Substitutions in a minibinder against ribonuclease P protein

The target is the protein component of ribonuclease P from Candidatus Komeilibacteria.

Target sequence: MLPRDHRLRGDQQFKKLARYGRSFFGSAVHLKMVQSGQQQTRFAFVVSTKISKRAVVRNTIRRRMREIIRKELPQLKSGFDVLLIARPKAATLEYWELQGQIVELLNKARLFSS

Starting binder sequence: SYEEFVEAFKEMVETLRPYFGISEDEIEMVRNLHKDALEEAKEFSEDEAEEIAKEIEEYVDEVIKEILGQ

A model of the two together, with the target as the first chain:
């Protein structure tokens, strides 16, 4: 589970990120990001019902994305709001395939500290 | 492939559109995604990037017309 201060909350903050955020496209995941003015980088995760009508499937994908981000947190820059959007392909991937796709997007977005 | 990239762009638009209830905001989101997709298209060959731009523009035009009720 992500620490509370790394969870993006609020409808307006989410919409600002979705409207104005810089976008990066992956085969299983998309990433949007914006500089936020907050101290900690915060994350939101979208898994639409189009991926599956089954809440168990959607929650599994969401939980995997959160865990991947939690593991990477020490290596990430502060001060951003980040949105991760799971595509239908994400439901067919093994955990580390999904991890590889997310890490690639984080790198493209220059969100790693080093 | 560039065809997969075009489909990825369309899916992102369709996933985010329902979060907006005001047409102007929805159009701004679509145009923001369009700009970023054209930038990423530069990683493809010139011929592929041209085809990406054409297909995405056609799609964006249709989406904007739909948002405006035209």
């Amino acid at each position: 589970m992500l620490p509370r201060d790394h969870r993006l909350r609020g409808d307006q903050q989410f919409k600002k990120l979705a409207r104005y955020g810089r976008s990066f496209f992956g085969s299983a995941v998309h990433l949007k990001m914006v500089q936020s003015g907050q101290q900690q980088t915060r994350f939101a995760f979208v898994v639409s019902t189009k991926i599956s009508k089954r809440a168990v499937v959607r929650n599994t994908i969401r939980r995997r994305m959160r865990e991947i981000i939690r593991k990477e947190l020490p290596q990430l820059k502060s001060g951003f709001d980040v949105l991760l959007i799971a595509r239908p392909k994400a439901a067919t991937l093994e955990y580390w395939e999904l991890q590889g796709q997310i890490v690639e997007l984080l790198n493209k977005a220059r969100l790693f500290s080093s | 492939s560039y065809e997969e990239f075009v489909e990825a762009f369309k899916e992102m638009v369709e996933t985010l559109r329902p979060y907006f209830g005001i047409s102007e905001d929805e159009i701004e989101m679509v145009r923001n995604l369009h700009k970023d997709a054209l930038e990423e298209a530069k990683e493809f060959s010139e011929d592929e990037a041209e085809e990406i731009a054409k297909e995405i523009e056609e799609y964006v035009d249709e989406v904007i017309k739909e948002i405006l009720g035209q």

All structures and outcomes here are computed predictions, and none is a laboratory measurement.

1. What happens when the starting binder, the first template, receives L16S in helix 1 and F20H in the following loop? Result: Predicted affinity decreases sharply. In the template, L16 rests against target I85, and F20 against target K15, A18 and R19. The variant cannot be placed reliably on the target. Both substitutions make a hydrophobic side chain more polar, which probably weakens this patch, but their effects cannot be separated.

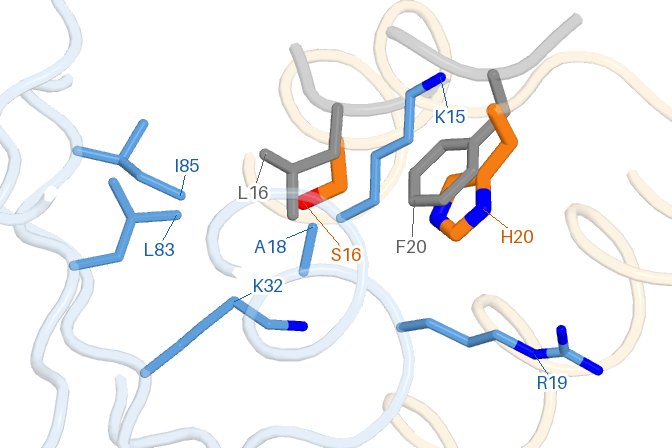
F20H and L16S near target K15, A18, R19 and I85, with old side chains in gray, new ones in orange and target residues in blue. Each close-up shows one of several predicted models, with close polar atoms joined by dashes; the text counts only contacts that most of the models share.

2. How does the binder respond to D25E and D36Y, both in helix 2? Result: Predicted binding is about the same, so the template stays. E25 keeps the packing and salt bridge that D25 has with target R19. Y36 still lies against target R22 and S23, but lacks the aspartate's salt bridge to R22 and hydrogen bonds to S23. Binder N32 gains a hydrogen bond to the backbone of target R19, so gains and losses may be cancelling.

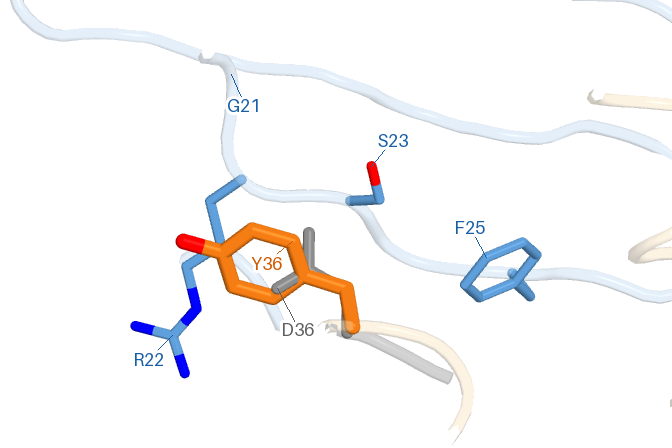
D36Y beside target G21, R22, S23 and F25.

3. What does D36Y do by itself? Result: The modelled interface deteriorates greatly. The same polar bonds to target R22 and S23 disappear, and the ring's packing seems a poor replacement. Comparison with variant 2 suggests that D25E offsets the loss there, although the similar contacts of D25 and E25 do not show how.

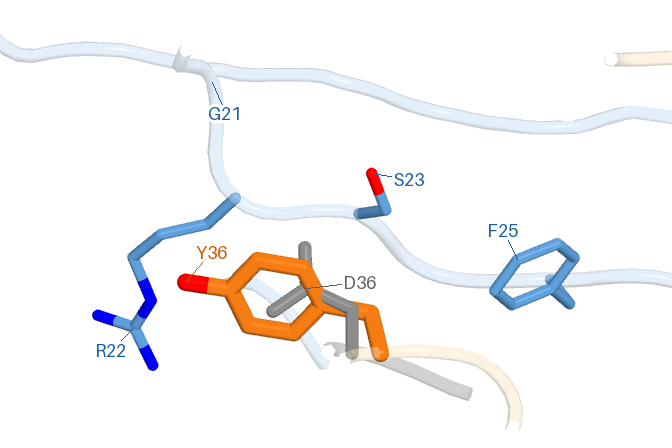
D36Y with target R22, S23 and their neighbours.

4. What is the effect of L33N in helix 2? Result: The substitution is predicted to diminish binding severely. L33 only grazes target S23, F25 and K32, whereas N33 hydrogen bonds to S23 and K32. However, binder E28 loses its bonds to target R19 and Y20, and binder F20 loses contact with target K15. The leucine may help hold the binder's helices in position, a role that new hydrogen bonds would not replace.

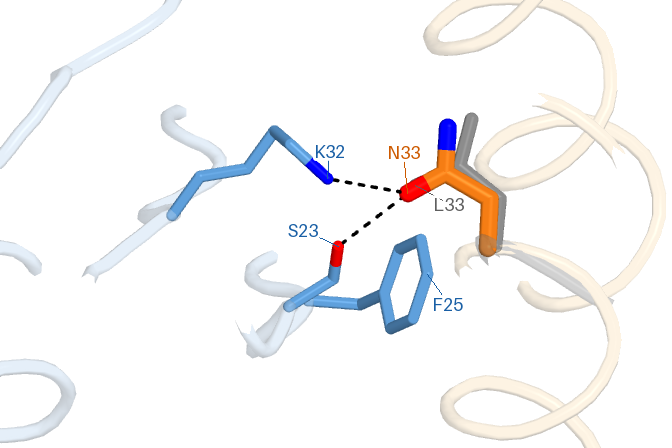
L33N near target S23, F25 and K32.

5. How does E40Q, further along helix 2, affect the design? Result: Predicted affinity increases, and this variant becomes the template. E40 packs against target F25, hydrogen bonds to its backbone and forms a salt bridge with target K108. Q40 gives up the salt bridge, keeps the F25 contacts and adds a hydrogen bond to the backbone of target S23. An amide can both donate and accept hydrogen bonds, which probably suits the exposed backbone of this strand better than a carboxylate does.

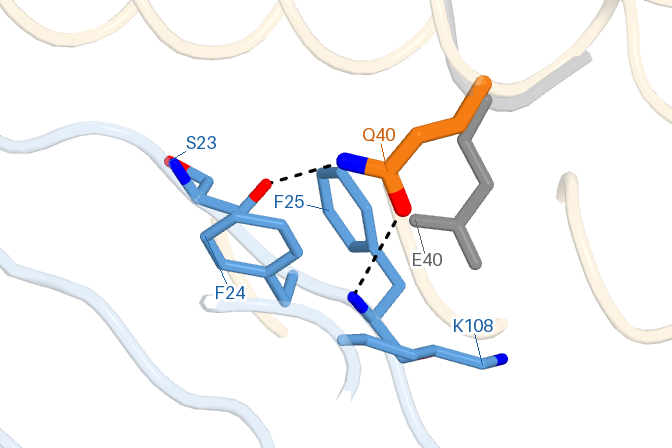
E40Q with target S23, F24, F25 and K108.

6. What follows from Y19L in helix 1? Result: Predicted binding is much weaker. Binder Y19 spans target F14 and V46, while L19 reaches only F14. The neighbouring binder F20 also loses contact with target K15. Leucine is hydrophobic but appears too short to cover the surface that the tyrosine ring does.

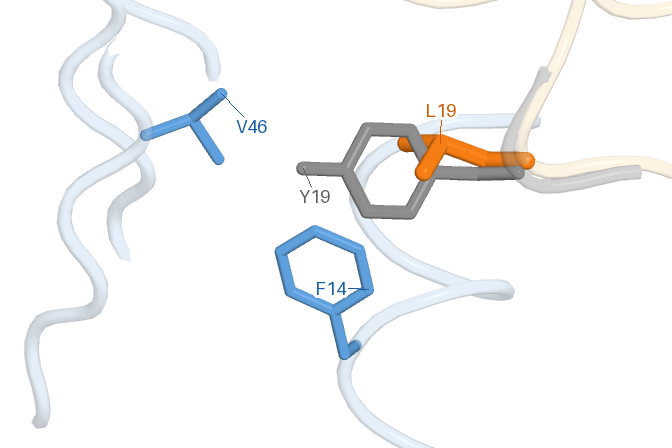
Y19L beside target F14 and V46.

7. How does the template fare with F5A and L16V, both in helix 1? Result: The modelled interface deteriorates sharply. Binder F5 normally touches target F25, and L16 touches target I85, but the variant has no dependable bound position. Shrinking both side chains plausibly removes too much hydrophobic surface, and valine also favors helices less than leucine. Neither substitution can be blamed individually.

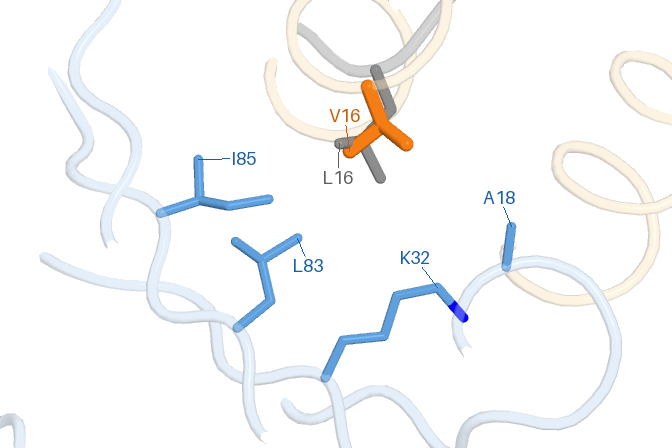
L16V near target A18, K32, L83 and I85.

8. What happens when F9I in helix 1 is paired with L33N? Result: Predicted affinity decreases greatly. I9 packs against target F25 as F9 does, and N33 hydrogen bonds to target S23. Meanwhile, binder A37 loses contact with target F25, and binder Q40 loses its bond to that residue's backbone. L33N alone causes a large loss in variant 4, so this result says little about F9I.

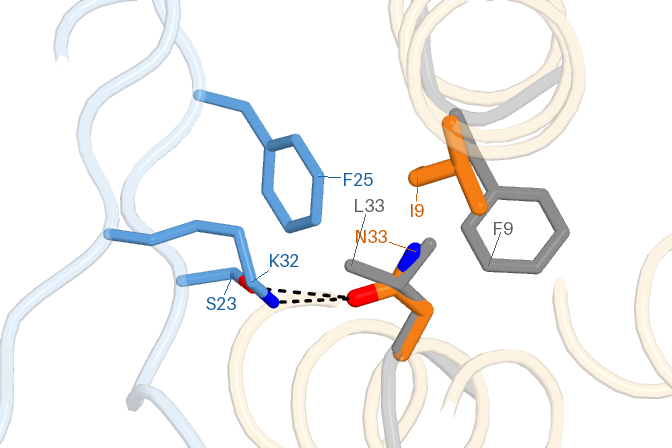
L33N and F9I with target S23, F25 and K32.

9. What does Q40G do in helix 2? Result: Predicted binding is weaker. Q40 packs against target F25 and hydrogen bonds to the backbone of target S23 and F25, whereas glycine makes no lasting contact. This suggests that the gain in variant 5 comes from the glutamine itself as well as any effect of removing a charge. Glycine may also loosen the helix.

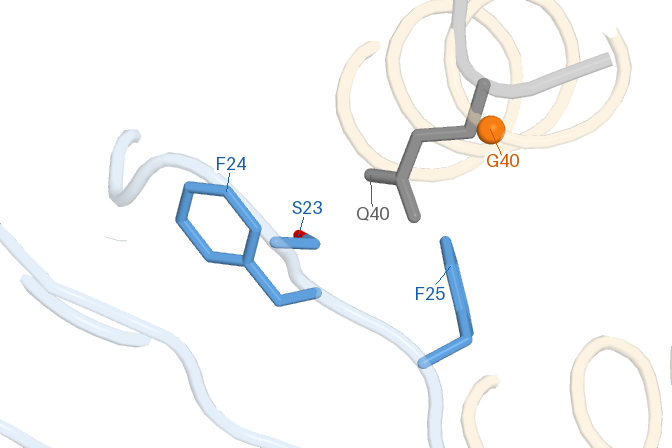
Q40G beside target S23, F24 and F25.

10. How does M12N, in the middle of helix 1, change the design? Result: The modelled interface deteriorates severely. Binder M12 fits among target F25, H30, K32 and I85. N12 retains only H30, and the binder shifts on the target. A long, flexible, nonpolar side chain seems to anchor this part of the target's sheet in a way that a short amide cannot.

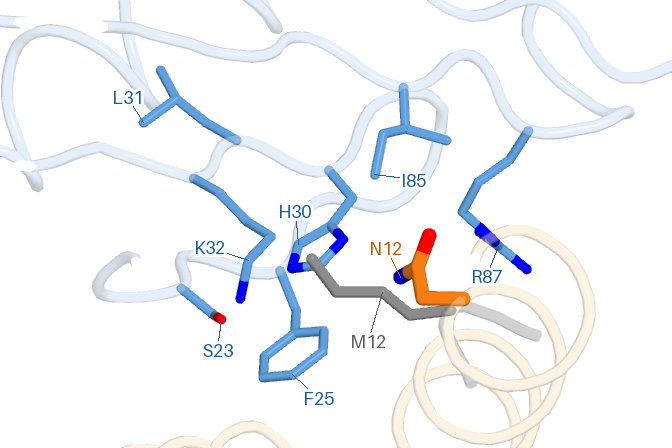
M12N among target residues including F25, H30, K32 and I85.

11. What is the outcome of L16N in helix 1? Result: It is predicted to diminish binding greatly. The leucine's packing against target I85 gives way to glancing contact with target A18 and K32. Binder F20, M29 and N32 also lose packing against target K15, R19 and Y20, respectively. This isolates position 16 and suggests that the leucine supports the surrounding interface, consistent with variants 1 and 7.

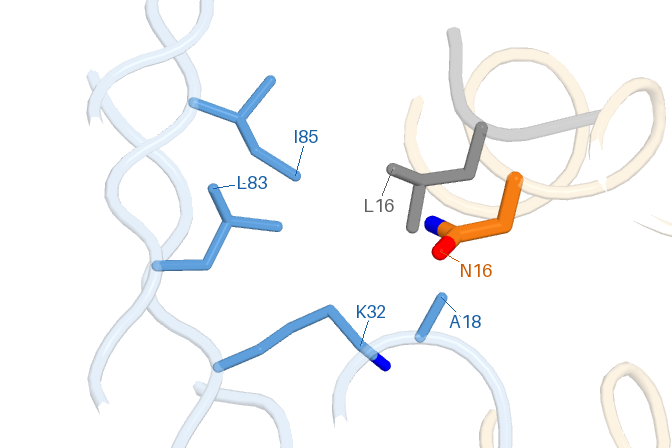
L16N with target A18, K32, L83 and I85.

12. What comes of F20D in the loop together with M29D in helix 2? Result: Predicted affinity decreases steeply. Binder F20 covers target K15, A18 and R19, and M29 also leans on R19. With the aspartates, no convincing complex is predicted. Acids might seem natural partners for lysine and arginine, but those side chains also have long nonpolar stems, and packing against them probably matters here. The share due to each substitution is unknown.

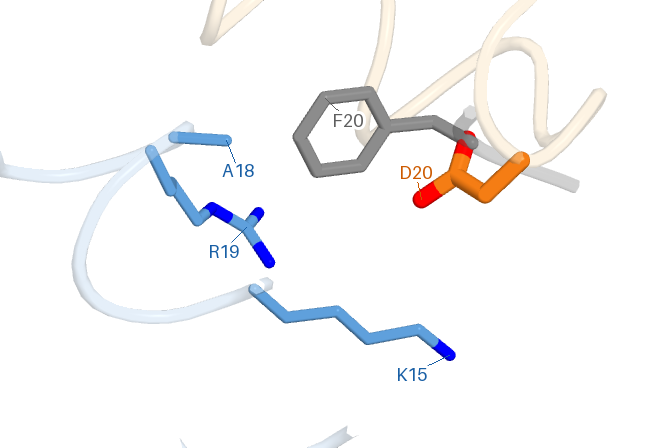
F20D near target K15, A18 and R19.

13. How do T15F in helix 1 and D36S in helix 2 act together? Result: Predicted binding is weaker. T15 touches target I85, and F15 extends that contact to target V46 and S48. However, binder L16 loses I85 and binder F20 loses target K15. S36 keeps its packing and backbone hydrogen bond with target S23, but loses the other bond to S23 and the packing against target R22. Either substitution could be responsible.

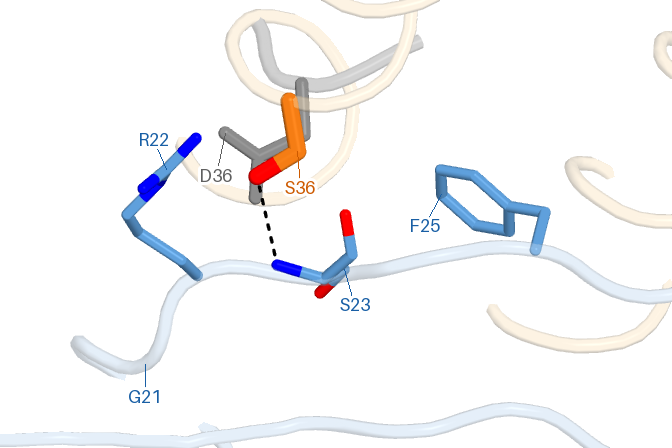
D36S beside target G21, R22, S23 and F25.

14. What happens with Y19W in helix 1 and L33Q in helix 2? Result: The modelled interface deteriorates greatly. W19 keeps target F14 and adds a backbone hydrogen bond to target K15, but loses target V46. Q33 replaces the leucine's light contacts with hydrogen bonds to target S23, K32 and the backbone of A18. The pair cannot be separated, though it echoes earlier losses involving V46 contact or an amide at binder position 33.

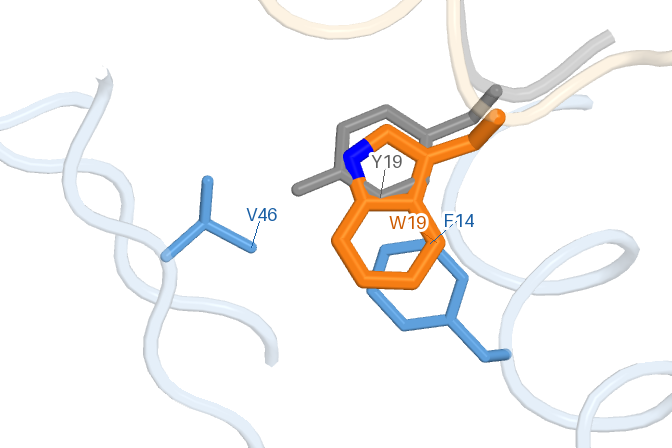
Y19W with target F14 and V46.

15. What does E4D, near the start of helix 1, do? Result: The substitution is predicted to boost binding, and it joins E40Q in the template. E4 has no persistent target contact, whereas D4 forms a salt bridge with target R87. The charge is unchanged, so the shorter side chain probably places its carboxylate better.

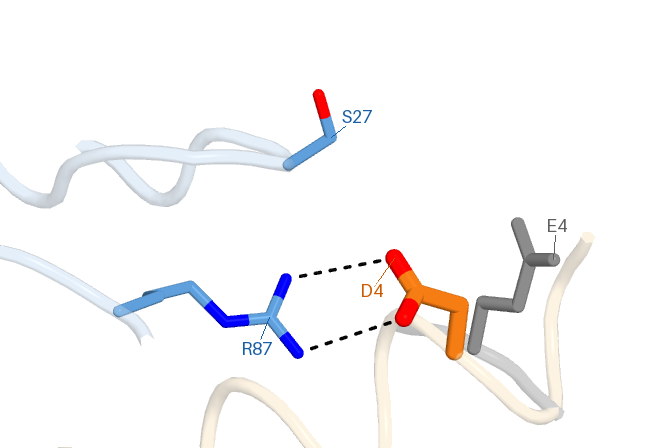
E4D near target S27 and R87.

16. How does the design respond to D25E and N32S in helix 2? Result: Predicted affinity decreases. E25 again preserves the contacts with target R19. Binder N32 hydrogen bonds to the backbone of target R19 and G21 and packs against target Y20, while S32 keeps only the R19 bond. Binder E28 also stops packing against R19. The serine's shorter reach is the likelier cause, but it is not tested alone.

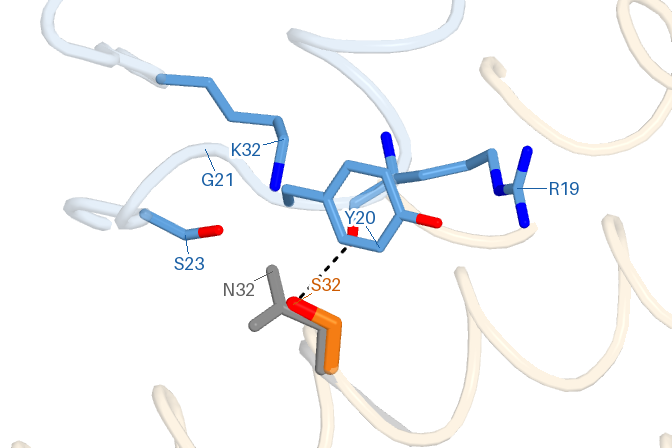
N32S with target R19, Y20, G21, S23 and K32.

17. What is the effect of E3K and F5L at the start of helix 1? Result: The modelled interface improves, and both substitutions enter the template. Neither E3 nor K3 makes steady target contact, and L5 packs against target F25 as F5 does. Binder A8 trades packing against target R87 for F25, while binder T15 loses its packing on target I85 and binder Q40 its bond to target S23. These contacts do not clearly explain the gain, and neither substitution can take sole credit.

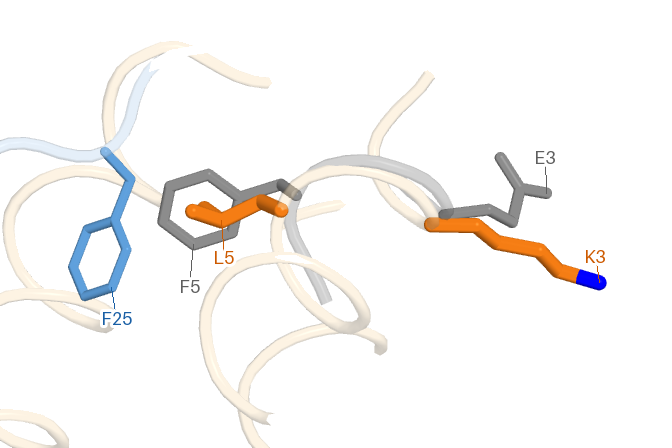
F5L and E3K, shown with target F25.

18. What follows from T15F in helix 1 with E62R in helix 3? Result: Predicted binding is weaker. T15 now only skims target V46, S48 and I85, and F15 packs against V46 and I85. Binder position 62 has no stable target contact with either side chain. As in variant 13, binder L16 loses target I85 and binder F20 loses target K15. The repetition suggests that the ring displaces its neighbours, although E62R may contribute.

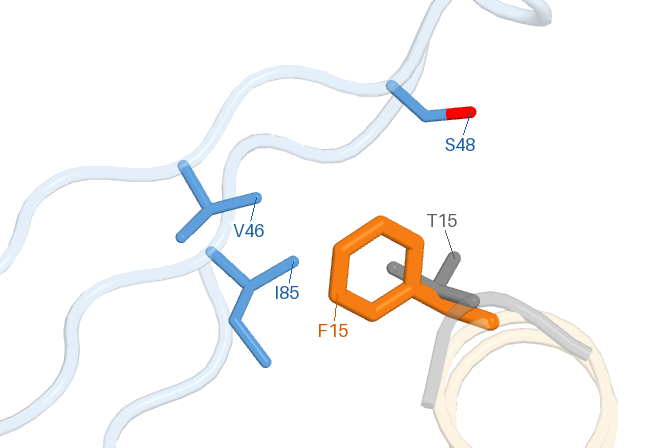
T15F beside target V46, S48 and I85.

19. What does D36S do alone in helix 2? Result: Predicted affinity decreases, and the template stays. Serine keeps its packing and backbone hydrogen bond with target S23, but loses the other S23 bond and the contact with target R22. Together with variant 3, this suggests that aspartate has both the reach and the hydrogen bonding suited to this site. D36S could therefore account for the loss in variant 13.

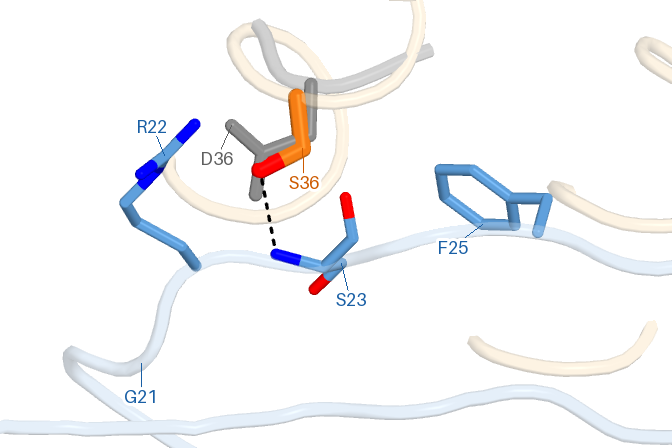
D36S with target R22, S23 and their neighbours.

The best design overall is variant 17, which carries E3K, E4D, F5L and E40Q. Its predicted binding is much stronger than that of the starting binder, and its interface is modelled with confidence.

Final binder sequence: SYKDLVEAFKEMVETLRPYFGISEDEIEMVRNLHKDALEQAKEFSEDEAEEIAKEIEEYVDEVIKEILGQ

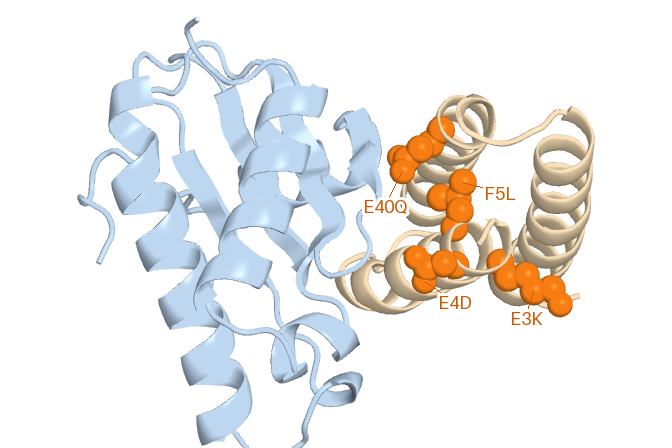
The final complex, with the target in pale blue, the binder in pale orange and side chains that differ from the start as orange spheres.

For this target, the predictions favor a hydrophobic centre with well-placed polar groups around it. Binder M12 supplies a long nonpolar side chain among target F25, H30, K32 and I85, and L16 packs against target A18 and I85. Binder Y19 provides an aromatic partner for target F14, and L33 is preferred to an amide despite its light target contact. Binder F20 and M29 cover the area around target R19, though they are only tested in pairs of substitutions. Binder L5, A8, F9 and A37 surround target F25.

Among the polar positions, the predictions favor binder D4 for target R87, D36 for target R22 and S23, and Q40 for the backbone of target F25. Either acid at binder position 25 pairs with target R19, and asparagine seems preferable to serine at binder position 32. The predictions argue against short polar residues in the hydrophobic centre, leucine at binder position 19, glycine at 40, serine or tyrosine alone at 36 and, less certainly, a bulky ring at 15. They also caution against adding hydrogen bonds at the cost of existing packing.